# An antibody Fv against a Thermoplasmata flavin reductase

Target sequence: MDKEALLKVTYGMYIVSSMKGQRMNGLVINTANQVTSKPACVSICINRENLTHEYIRDSGVFSISILKQETPLKFIGRWGFRSGRDIDKFEGTSYKTGKSGAPIVLDNALGYLDLKLLDHLSVGTHTIFVGEIMESEMMEDTAPLTYSYYRNIRGGRSSRYAPTYEE

Starting Fv: VH: EVQLQQSGPELVKPGASVKISCKASGYNFTKYAMHWVKQSHGKSLEWVGYTDSDGGFIGYNQKFKSKATLTLDNSSRTAYMELRSLTSEDSAVYYCVRTAIRGGRAALAYWGQGTTLTVSS VL: DIKMTQSPSSMYASLGERVTITCKASQGIGIFLSWFQQKPGKSPKTLIYRADDLHDGVPSRFSGSGSGQDYSLTISSLEYEDMGIYYCLQNSKDPFTFGAGTKLELK

Computed backbone of the complex, before any changes:
Amino acid sequence: MDKEALLKVTYGMYIVSSMKGQRMNGLVINTANQVTSKPACVSICINRENLTHEYIRDSGVFSISILKQETPLKFIGRWGFRSGRDIDKFEGTSYKTGKSGAPIVLDNALGYLDLKLLDHLSVGTHTIFVGEIMESEMMEDTAPLTYSYYRNIRGGRSSRYAPTYEE
Amino acid sequence: EVQLQQSGPELVKPGASVKISCKASGYNFTKYAMHWVKQSHGKSLEWVGYTDSDGGFIGYNQKFKSKATLTLDNSSRTAYMELRSLTSEDSAVYYCVRTAIRGGRAALAYWGQGTTLTVSS
Amino acid sequence: DIKMTQSPSSMYASLGERVTITCKASQGIGIFLSWFQQKPGKSPKTLIYRADDLHDGVPSRFSGSGSGQDYSLTISSLEYEDMGIYYCLQNSKDPFTFGAGTKLELK
């Protein structure tokens, strides 16, 4: 396999958040894609070992916060490399509750999508969740953070649990 | 055609235990969660808990955690609820309910016919 | 526990009439709201889930609306078979909790 071709697949950078009962969690992902426009649907891809995977599958709701280009690496480290089993990521975080009931991270977000789950498909270590947008908002007119910019300009790394992980 | 067939009525004495069954057909049993709901005479419905074979989870309403034990037998496509240390307050109709979509705590959609439990001395 | 308050507790309505039943949650519950119908001696039947999603096989005269804490079930034109007790349920937070019910009787 020529791994150089995979590196040319393009991605953004996002916080995906969900809830289960009273508990909330989220993680950094780069694998969000619009699937359809009418109705507007988006897919995300999450490792089955992540706590937020359990929350999305169980509750059937999730949100996507679209990260700004200048998002601090420390923020990405907290949400991308720390487990919600070990820390409460929402402690000290600016967020709101979406129309769906999902928590929505506002810190470092230029906008967000609030979604209800339609279906999901598991492939090996990961699950693709497809959601329908219930509500969306732009909060700031600025450049989004791309995975390419994160890796190549900011010097960032992938989590071992991301589908884009490289050793 | 999702179908949930529950075991028949039970008349038991205080202090006994009972195991109510819910046999499922018409869908992939291991993909959907099964919930249990209690309905007392003249009272609203109460959620007991759920089993989610796909996710490997069992959850209980804390009110029922010491009263009920929820189990599954995937090979027979049957969910079970065991109620123990029965009192007259356990007399009710008990329903199994499958979720609308996949997900352990997804909305309740497909109801069994109910099992009437009567606890009397 | 999230308290679900239904209104009215009972009502009479005529055939063909538009009927609205409400359900208020003690805190925000997002889309985690369902409506059920129960006829005497029968198990509940799901009508609506996720606030406004019509369950398979339910007539289109039934609809759900609302968000946050305030939700409604509407029957656009009442039919004889619509008599019974209607319940709401929240599944946002544990434990799942039901409303006390709204009894709908023919006038």

The site on the flavin reductase includes a helix carrying E54, R57, D58 and S59, a strand running from K116 to H120, and a patch around M19, G21, Q22, V61 and S100. Binder residues are prefixed H: (heavy chain) or L: (light chain), target residues have no prefix, and numbering is sequential along each chain. All structures and binding outcomes here are computed, not measured.

## Round 1

H:R105G and H:A106T alter CDR-H3. H:R105 lies against K20 and holds D58 through a salt bridge and backbone hydrogen bonds, while H:A106 grazes D58. Predicted binding is sharply down from the starting design.

The variant has no reliable placement. Losing the arginine's grip on D58 is a plausible cause, though the pair is not separated here.

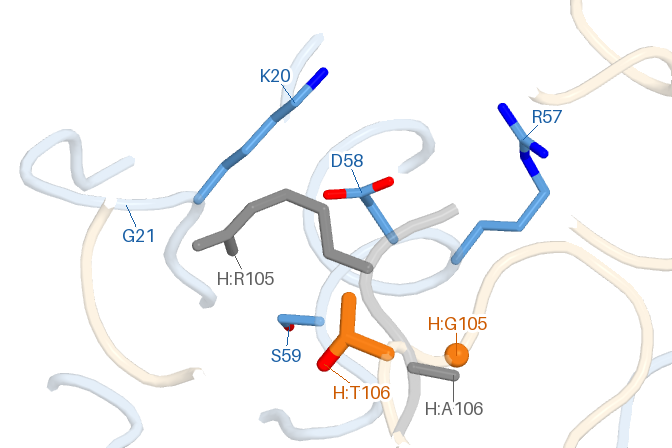
H:R105G and H:A106T overlaid on the earlier pose near K20 and D58, with old side chains gray, new ones orange and target residues blue. Here and below, any dashes link polar atoms that lie close in one sampled model; the description keeps to bonds found in a majority of the models.

## Round 2

L:S92F and L:K93Y put two aromatics in CDR-L3, where L:S92 brushes M19 and G21 and L:K93 rests on G21 and Q22. The pair is predicted to be strongly detrimental.

No dependable pose emerges. One or both rings may fit poorly against this target loop.

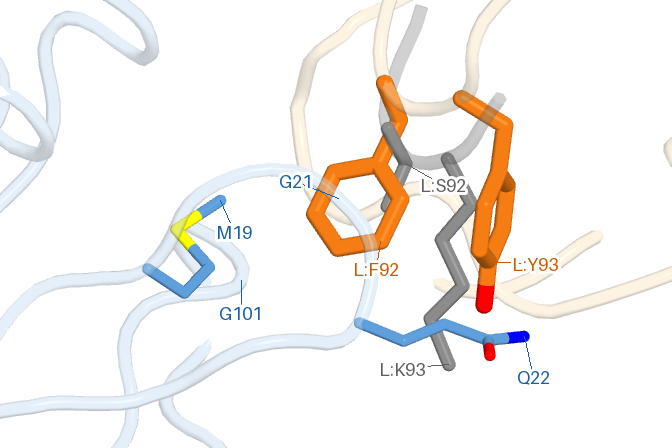
L:S92F and L:K93Y beside M19, G21 and Q22.

## Round 3

L:G30L enlarges a glycine that skims K99, S100 and G101, and L:D53R replaces the salt-bridge partner of K116. The modelled variant engages the target far less strongly than the starting design.

Its placement is uncertain. An arginine facing K116 could be repelled, and the leucine could crowd the loop.

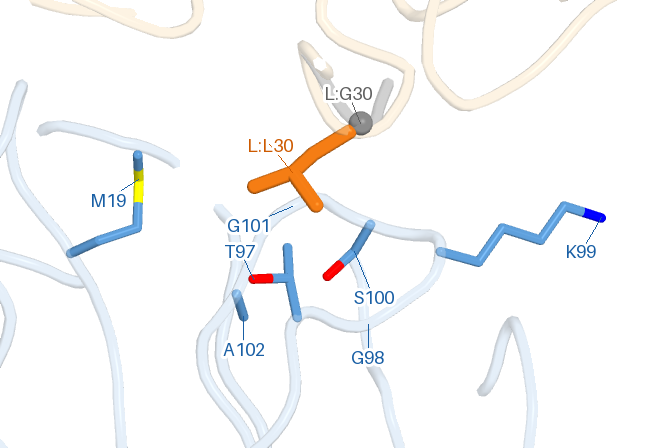
L:G30L overlaid on the earlier pose near K99, S100 and G101.

## Round 4

L:F32I replaces a ring seated on M19, S59 and V61, and L:R50K replaces an arginine hydrogen-bonded to the G60 and L117 backbones. Much weaker binding is expected, so the starting design remains the current lead.

The new contacts cannot be assigned. Isoleucine may cover the patch less well, and lysine may not span both backbone sites.

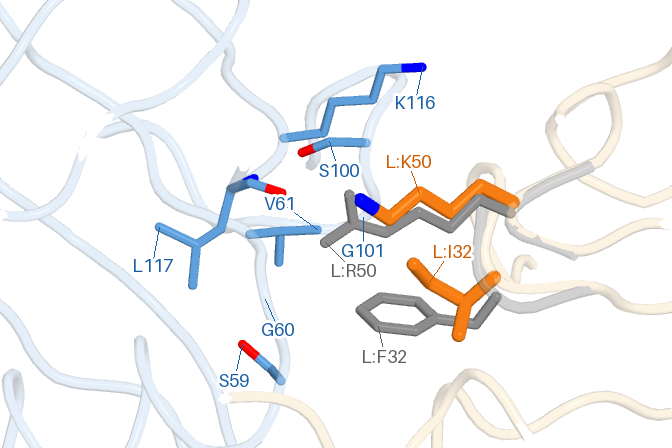
L:F32I and L:R50K overlaid on the earlier pose near G60, V61 and L117.

## Round 5

L:S92F and L:K93E change the serine near M19 and G21 and the lysine on G21 and Q22. Predicted binding is up, and this variant becomes the current lead.

L:F92 settles on M19 and G21, L:E93 hydrogen-bonds to Q22, and L:R50 gains packing against K116. Round 2 differs only at L:93, so glutamate is preferred to tyrosine there, perhaps because it suits the Q22 amide.

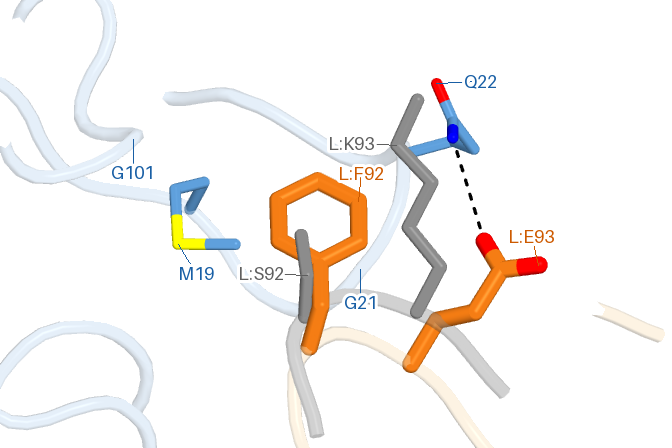
L:S92F and L:K93E beside M19, G21 and Q22.

## Round 6

H:G103E changes a glycine lightly touching R57 and D58, and L:F92R replaces the ring on M19 and G21. For predicted binding, the pair is detrimental.

H:E103 forms a salt bridge with R57 and a hydrogen bond to H120, while L:R92 keeps M19 and bonds to the G21 backbone. H:D54 loses its packing on R57. The new polar contacts may not repay the cost of partly burying two charges.

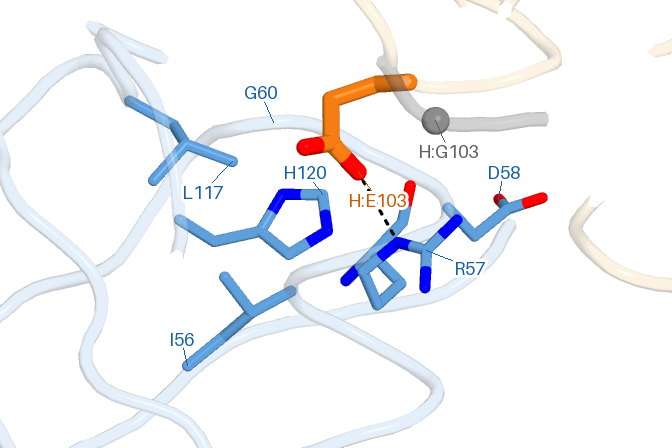
H:G103E among R57, L117 and H120.

## Round 7

H:F57Y adds a hydroxyl to the CDR-H2 ring resting on E54. The modelled variant engages the target less strongly than the current lead.

H:Y57 only grazes E54 and R57. The H:D54 packing on R57 and the H:R102 salt bridge with D119 disappear, suggesting that accommodating the hydroxyl shifts the heavy-chain loops.

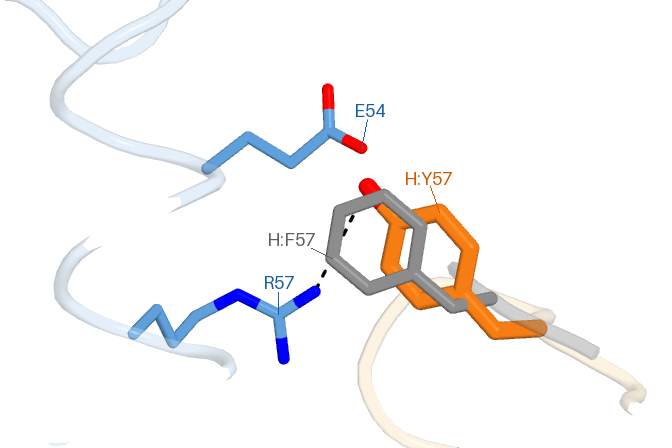
H:F57Y beside E54 and R57.

## Round 8

H:I101S shortens a residue that brushes L117. L:R50S removes an arginine that lies along K116 and bonds to the G60 and L117 backbones. The variant is expected to bind much more weakly.

It finds no convincing pose. Serine probably cannot reach the arginine's partners, although the lost isoleucine may also matter.

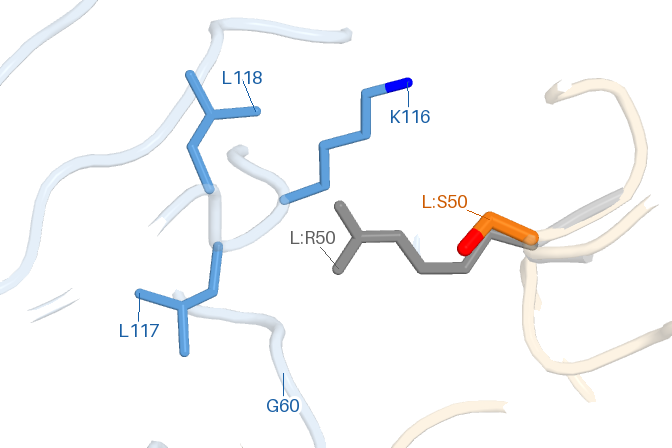
L:R50S near G60, K116 and L117.

## Round 9

H:A106T alone enlarges the alanine that grazes D58. Computed binding goes up, and the substitution joins the current lead.

H:T106 lightly touches D58, S59 and G60, so it may fill a little space at the helix end. This points to H:R105G as the likelier problem in round 1.

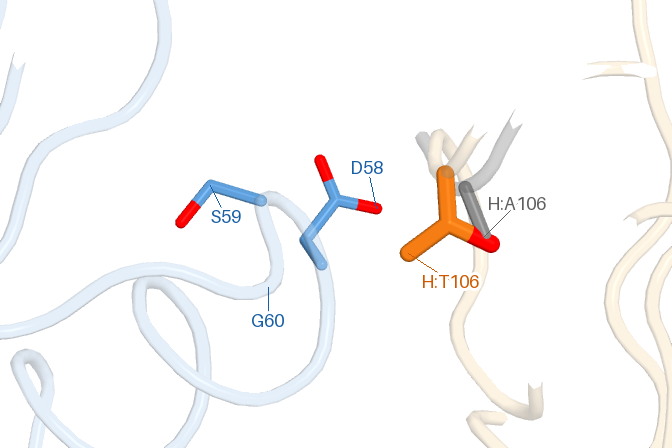
H:A106T beside D58, S59 and G60.

## Round 10

H:G55L and H:G103L replace two glycines that each just reach R57. The pair is predicted to be detrimental.

H:L55 leans on R57, H:L103 skims G60 and L117, and the positive charges of L:R50 and K116 come close. Either leucine may be too bulky for its loop.

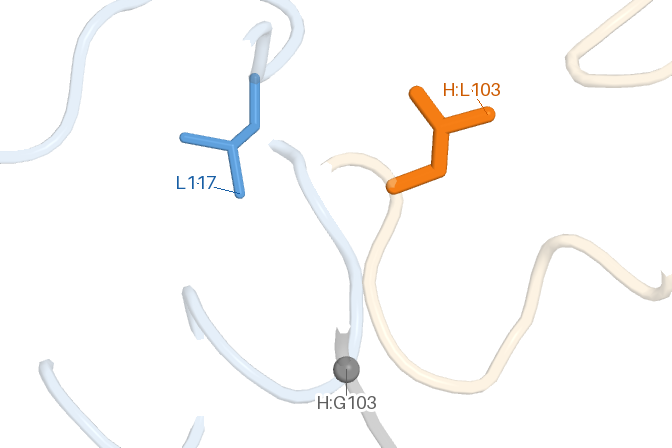
H:G103L near L117, with the earlier binder overlaid on the new pose.

## Round 11

H:N28T changes a CDR-H1 residue with no steady target contact, and H:G103A adds a methyl to the glycine near R57. The modelled variant engages the target far more strongly and becomes the current lead.

H:T28 stays off the target, while H:A103 brushes R57, D58, G60 and L117. New hydrogen bonds link H:Y50 to D58 and the H:R102 backbone to R57 and H120. Alanine may steady CDR-H3 without crowding it, but its contribution is not isolated from that of H:N28T.

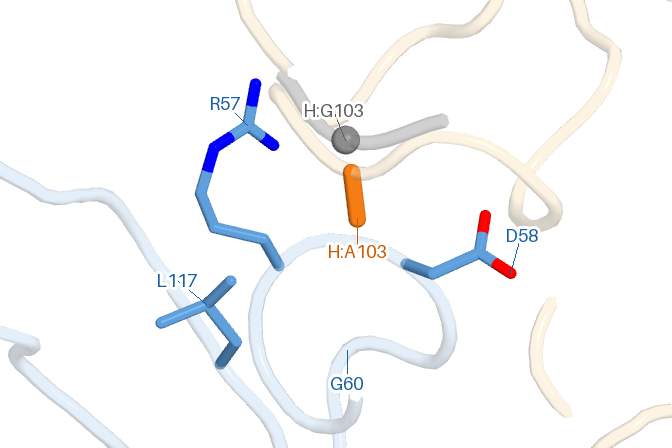
H:G103A among R57, D58, G60 and L117.

## Round 12

H:Y50D replaces the CDR-H2 tyrosine that hydrogen-bonds to D58. Binding is expected to be much weaker than for the current lead.

H:D50 makes no lasting contact, and H:R102 loses its backbone bonds to R57 and H120. Aspartate is probably too short, and its charge is ill suited to D58.

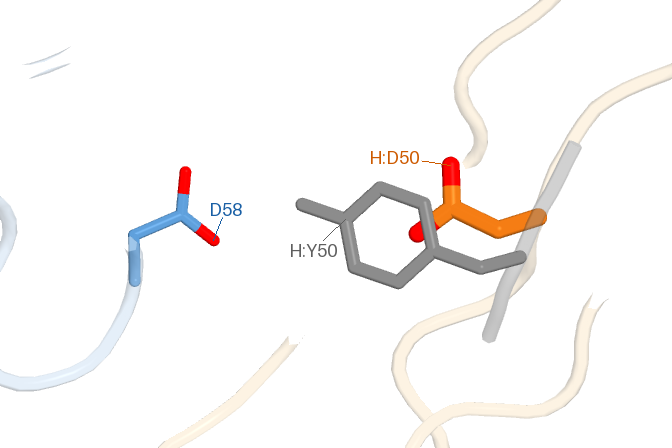
H:Y50D near D58.

## Round 13

L:F32Y modifies the ring on M19, S59 and V61, and L:E93Y replaces the hydrogen-bond partner of Q22. Predicted binding falls steeply.

L:Y32 bonds to the S59 backbone but leaves M19. L:Y93 rests on G21 and Q22 without the hydrogen bond, and L:F92 loses G21. Tyrosine at L:93 is again suspect, though L:F32Y may share the cost.

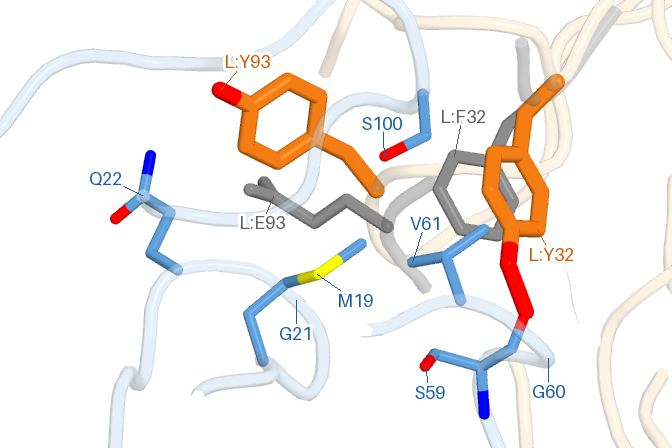
L:F32Y and L:E93Y near M19, Q22, S59 and V61.

## Round 14

H:R105P replaces the arginine that lies against D58 and S59 and holds D58 by a salt bridge and a backbone hydrogen bond. The substitution is computed to be strongly detrimental.

H:P105 keeps only packing on D58, and H:Y50, H:F57 and H:R102 each lose a contact. Proline has neither a charge nor a backbone NH, which likely loosens the hold on the helix.

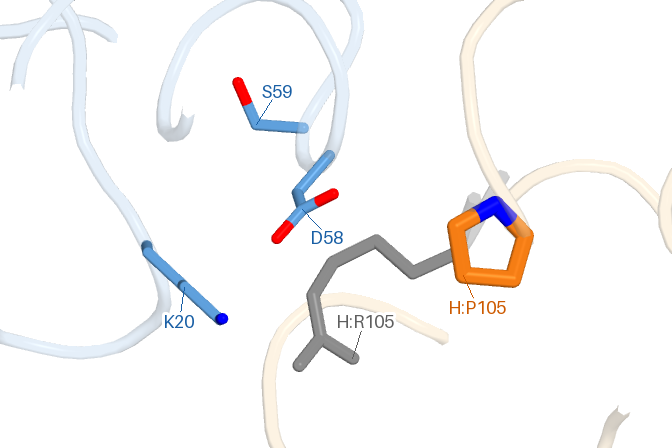
H:R105P beside K20, D58 and S59.

## Round 15

H:G104Q adds a side chain where the binder backbone hydrogen-bonds to the backbones of R57 and D58. The modelled variant engages the target far less strongly than the current lead.

H:Q104 presses against both residues but keeps only the R57 bond. The bonds from H:Y50 to D58 and from H:R102 to R57 also go. Glycine probably allows the loop its close approach.

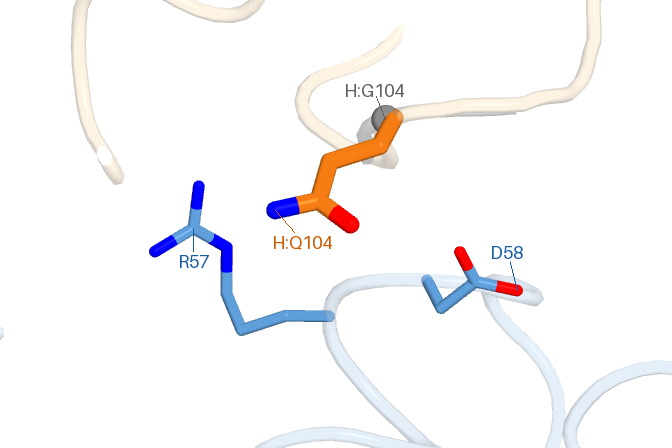
H:G104Q against R57 and D58.

## Round 16

H:R102T replaces an arginine that pairs with D119 and hydrogen-bonds to R57 and H120. L:G30T enlarges the glycine beside K99, S100 and G101. Much weaker binding is expected.

H:T102 merely grazes L117 and L118, and L:T30 sits on G101. H:K31 and H:D54 pick up D119 and H120, but H:Y50 and H:G104 lose their hydrogen bonds to the helix, suggesting that the heavy chain slips.

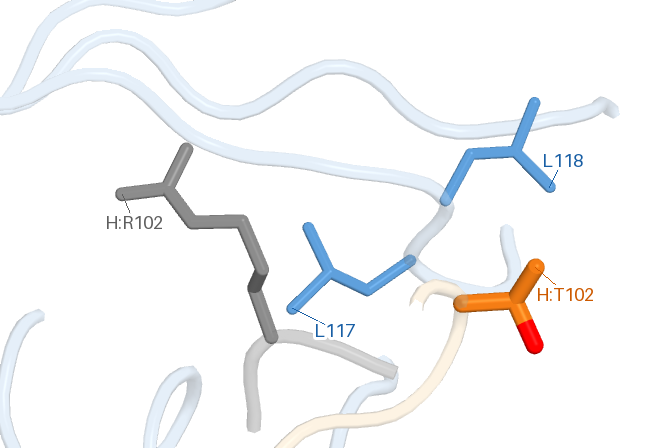
H:R102T near L117 and L118, with the earlier binder overlaid on the new pose.

## Round 17

H:D52Y replaces a salt-bridge partner of R57, and H:R102D reverses the charge of the residue contacting R57, D119 and H120. The pair is predicted to be detrimental, leaving the current lead unchanged.

H:Y52 lies against R57 and hydrogen-bonds to it. H:D102 still bonds to H120 but puts a negative charge near D119. Giving up two salt bridges plausibly explains the decline.

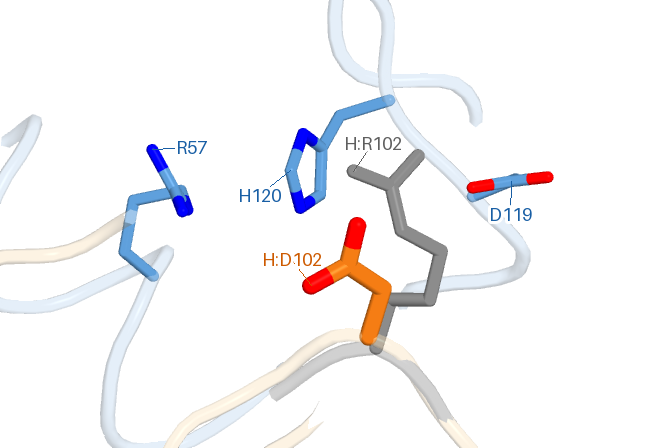
H:R102D near R57, D119 and H120.

## The final design and what the target wants

The best design is the lead from round 11, carrying H:N28T, H:G103A, H:A106T, L:S92F and L:K93E. Its interface is modelled with confidence, and its predicted binding is far stronger than at the start.

Final Fv: VH: EVQLQQSGPELVKPGASVKISCKASGYTFTKYAMHWVKQSHGKSLEWVGYTDSDGGFIGYNQKFKSKATLTLDNSSRTAYMELRSLTSEDSAVYYCVRTAIRAGRTALAYWGQGTTLTVSS VL: DIKMTQSPSSMYASLGERVTITCKASQGIGIFLSWFQQKPGKSPKTLIYRADDLHDGVPSRFSGSGSGQDYSLTISSLEYEDMGIYYCLQNFEDPFTFGAGTKLELK

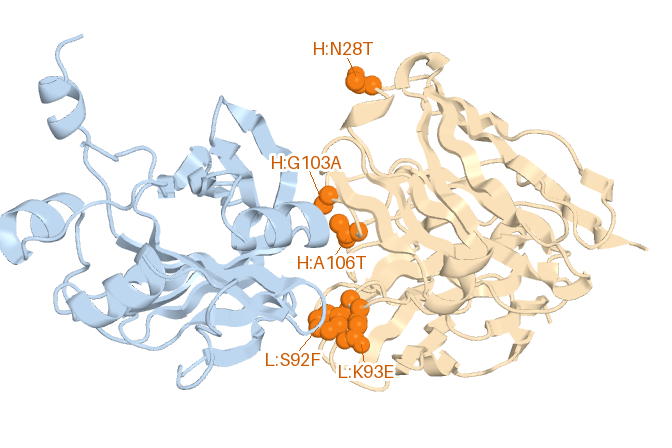
The final complex, with the target pale blue, the binder pale orange and side chains that differ from the start as orange spheres.

The predictions favor a close, charge-matched hold on R57 and D58. Acidic H:D52 and H:D54 meet R57, H:R105 and the H:Y50 hydroxyl meet D58, and H:F57 covers the helix at E54. CDR-H3 does best with arginine at H:102 reaching D119 and H120, and with small residues at the helix: alanine at H:103, glycine at H:104 and threonine at H:106.

On the light chain, they favor hydrophobic L:I31, L:F32 and L:F92 over the M19 and V61 patch. Around these, L:E93 hydrogen-bonds to Q22, L:D53 pairs with K116, and the long L:R50 reaches the L117 backbone.

Single substitutions argue against aspartate at H:50, tyrosine at H:57, glutamine at H:104 and proline at H:105, and a matched comparison argues against tyrosine at L:93. Paired substitutions suggest, less directly, avoiding bulk at H:103 or L:30, shorter residues at H:102 or L:50, and like charges opposite D119 or in place of L:D53. Added contacts often fail to improve predicted binding when existing ones are disturbed.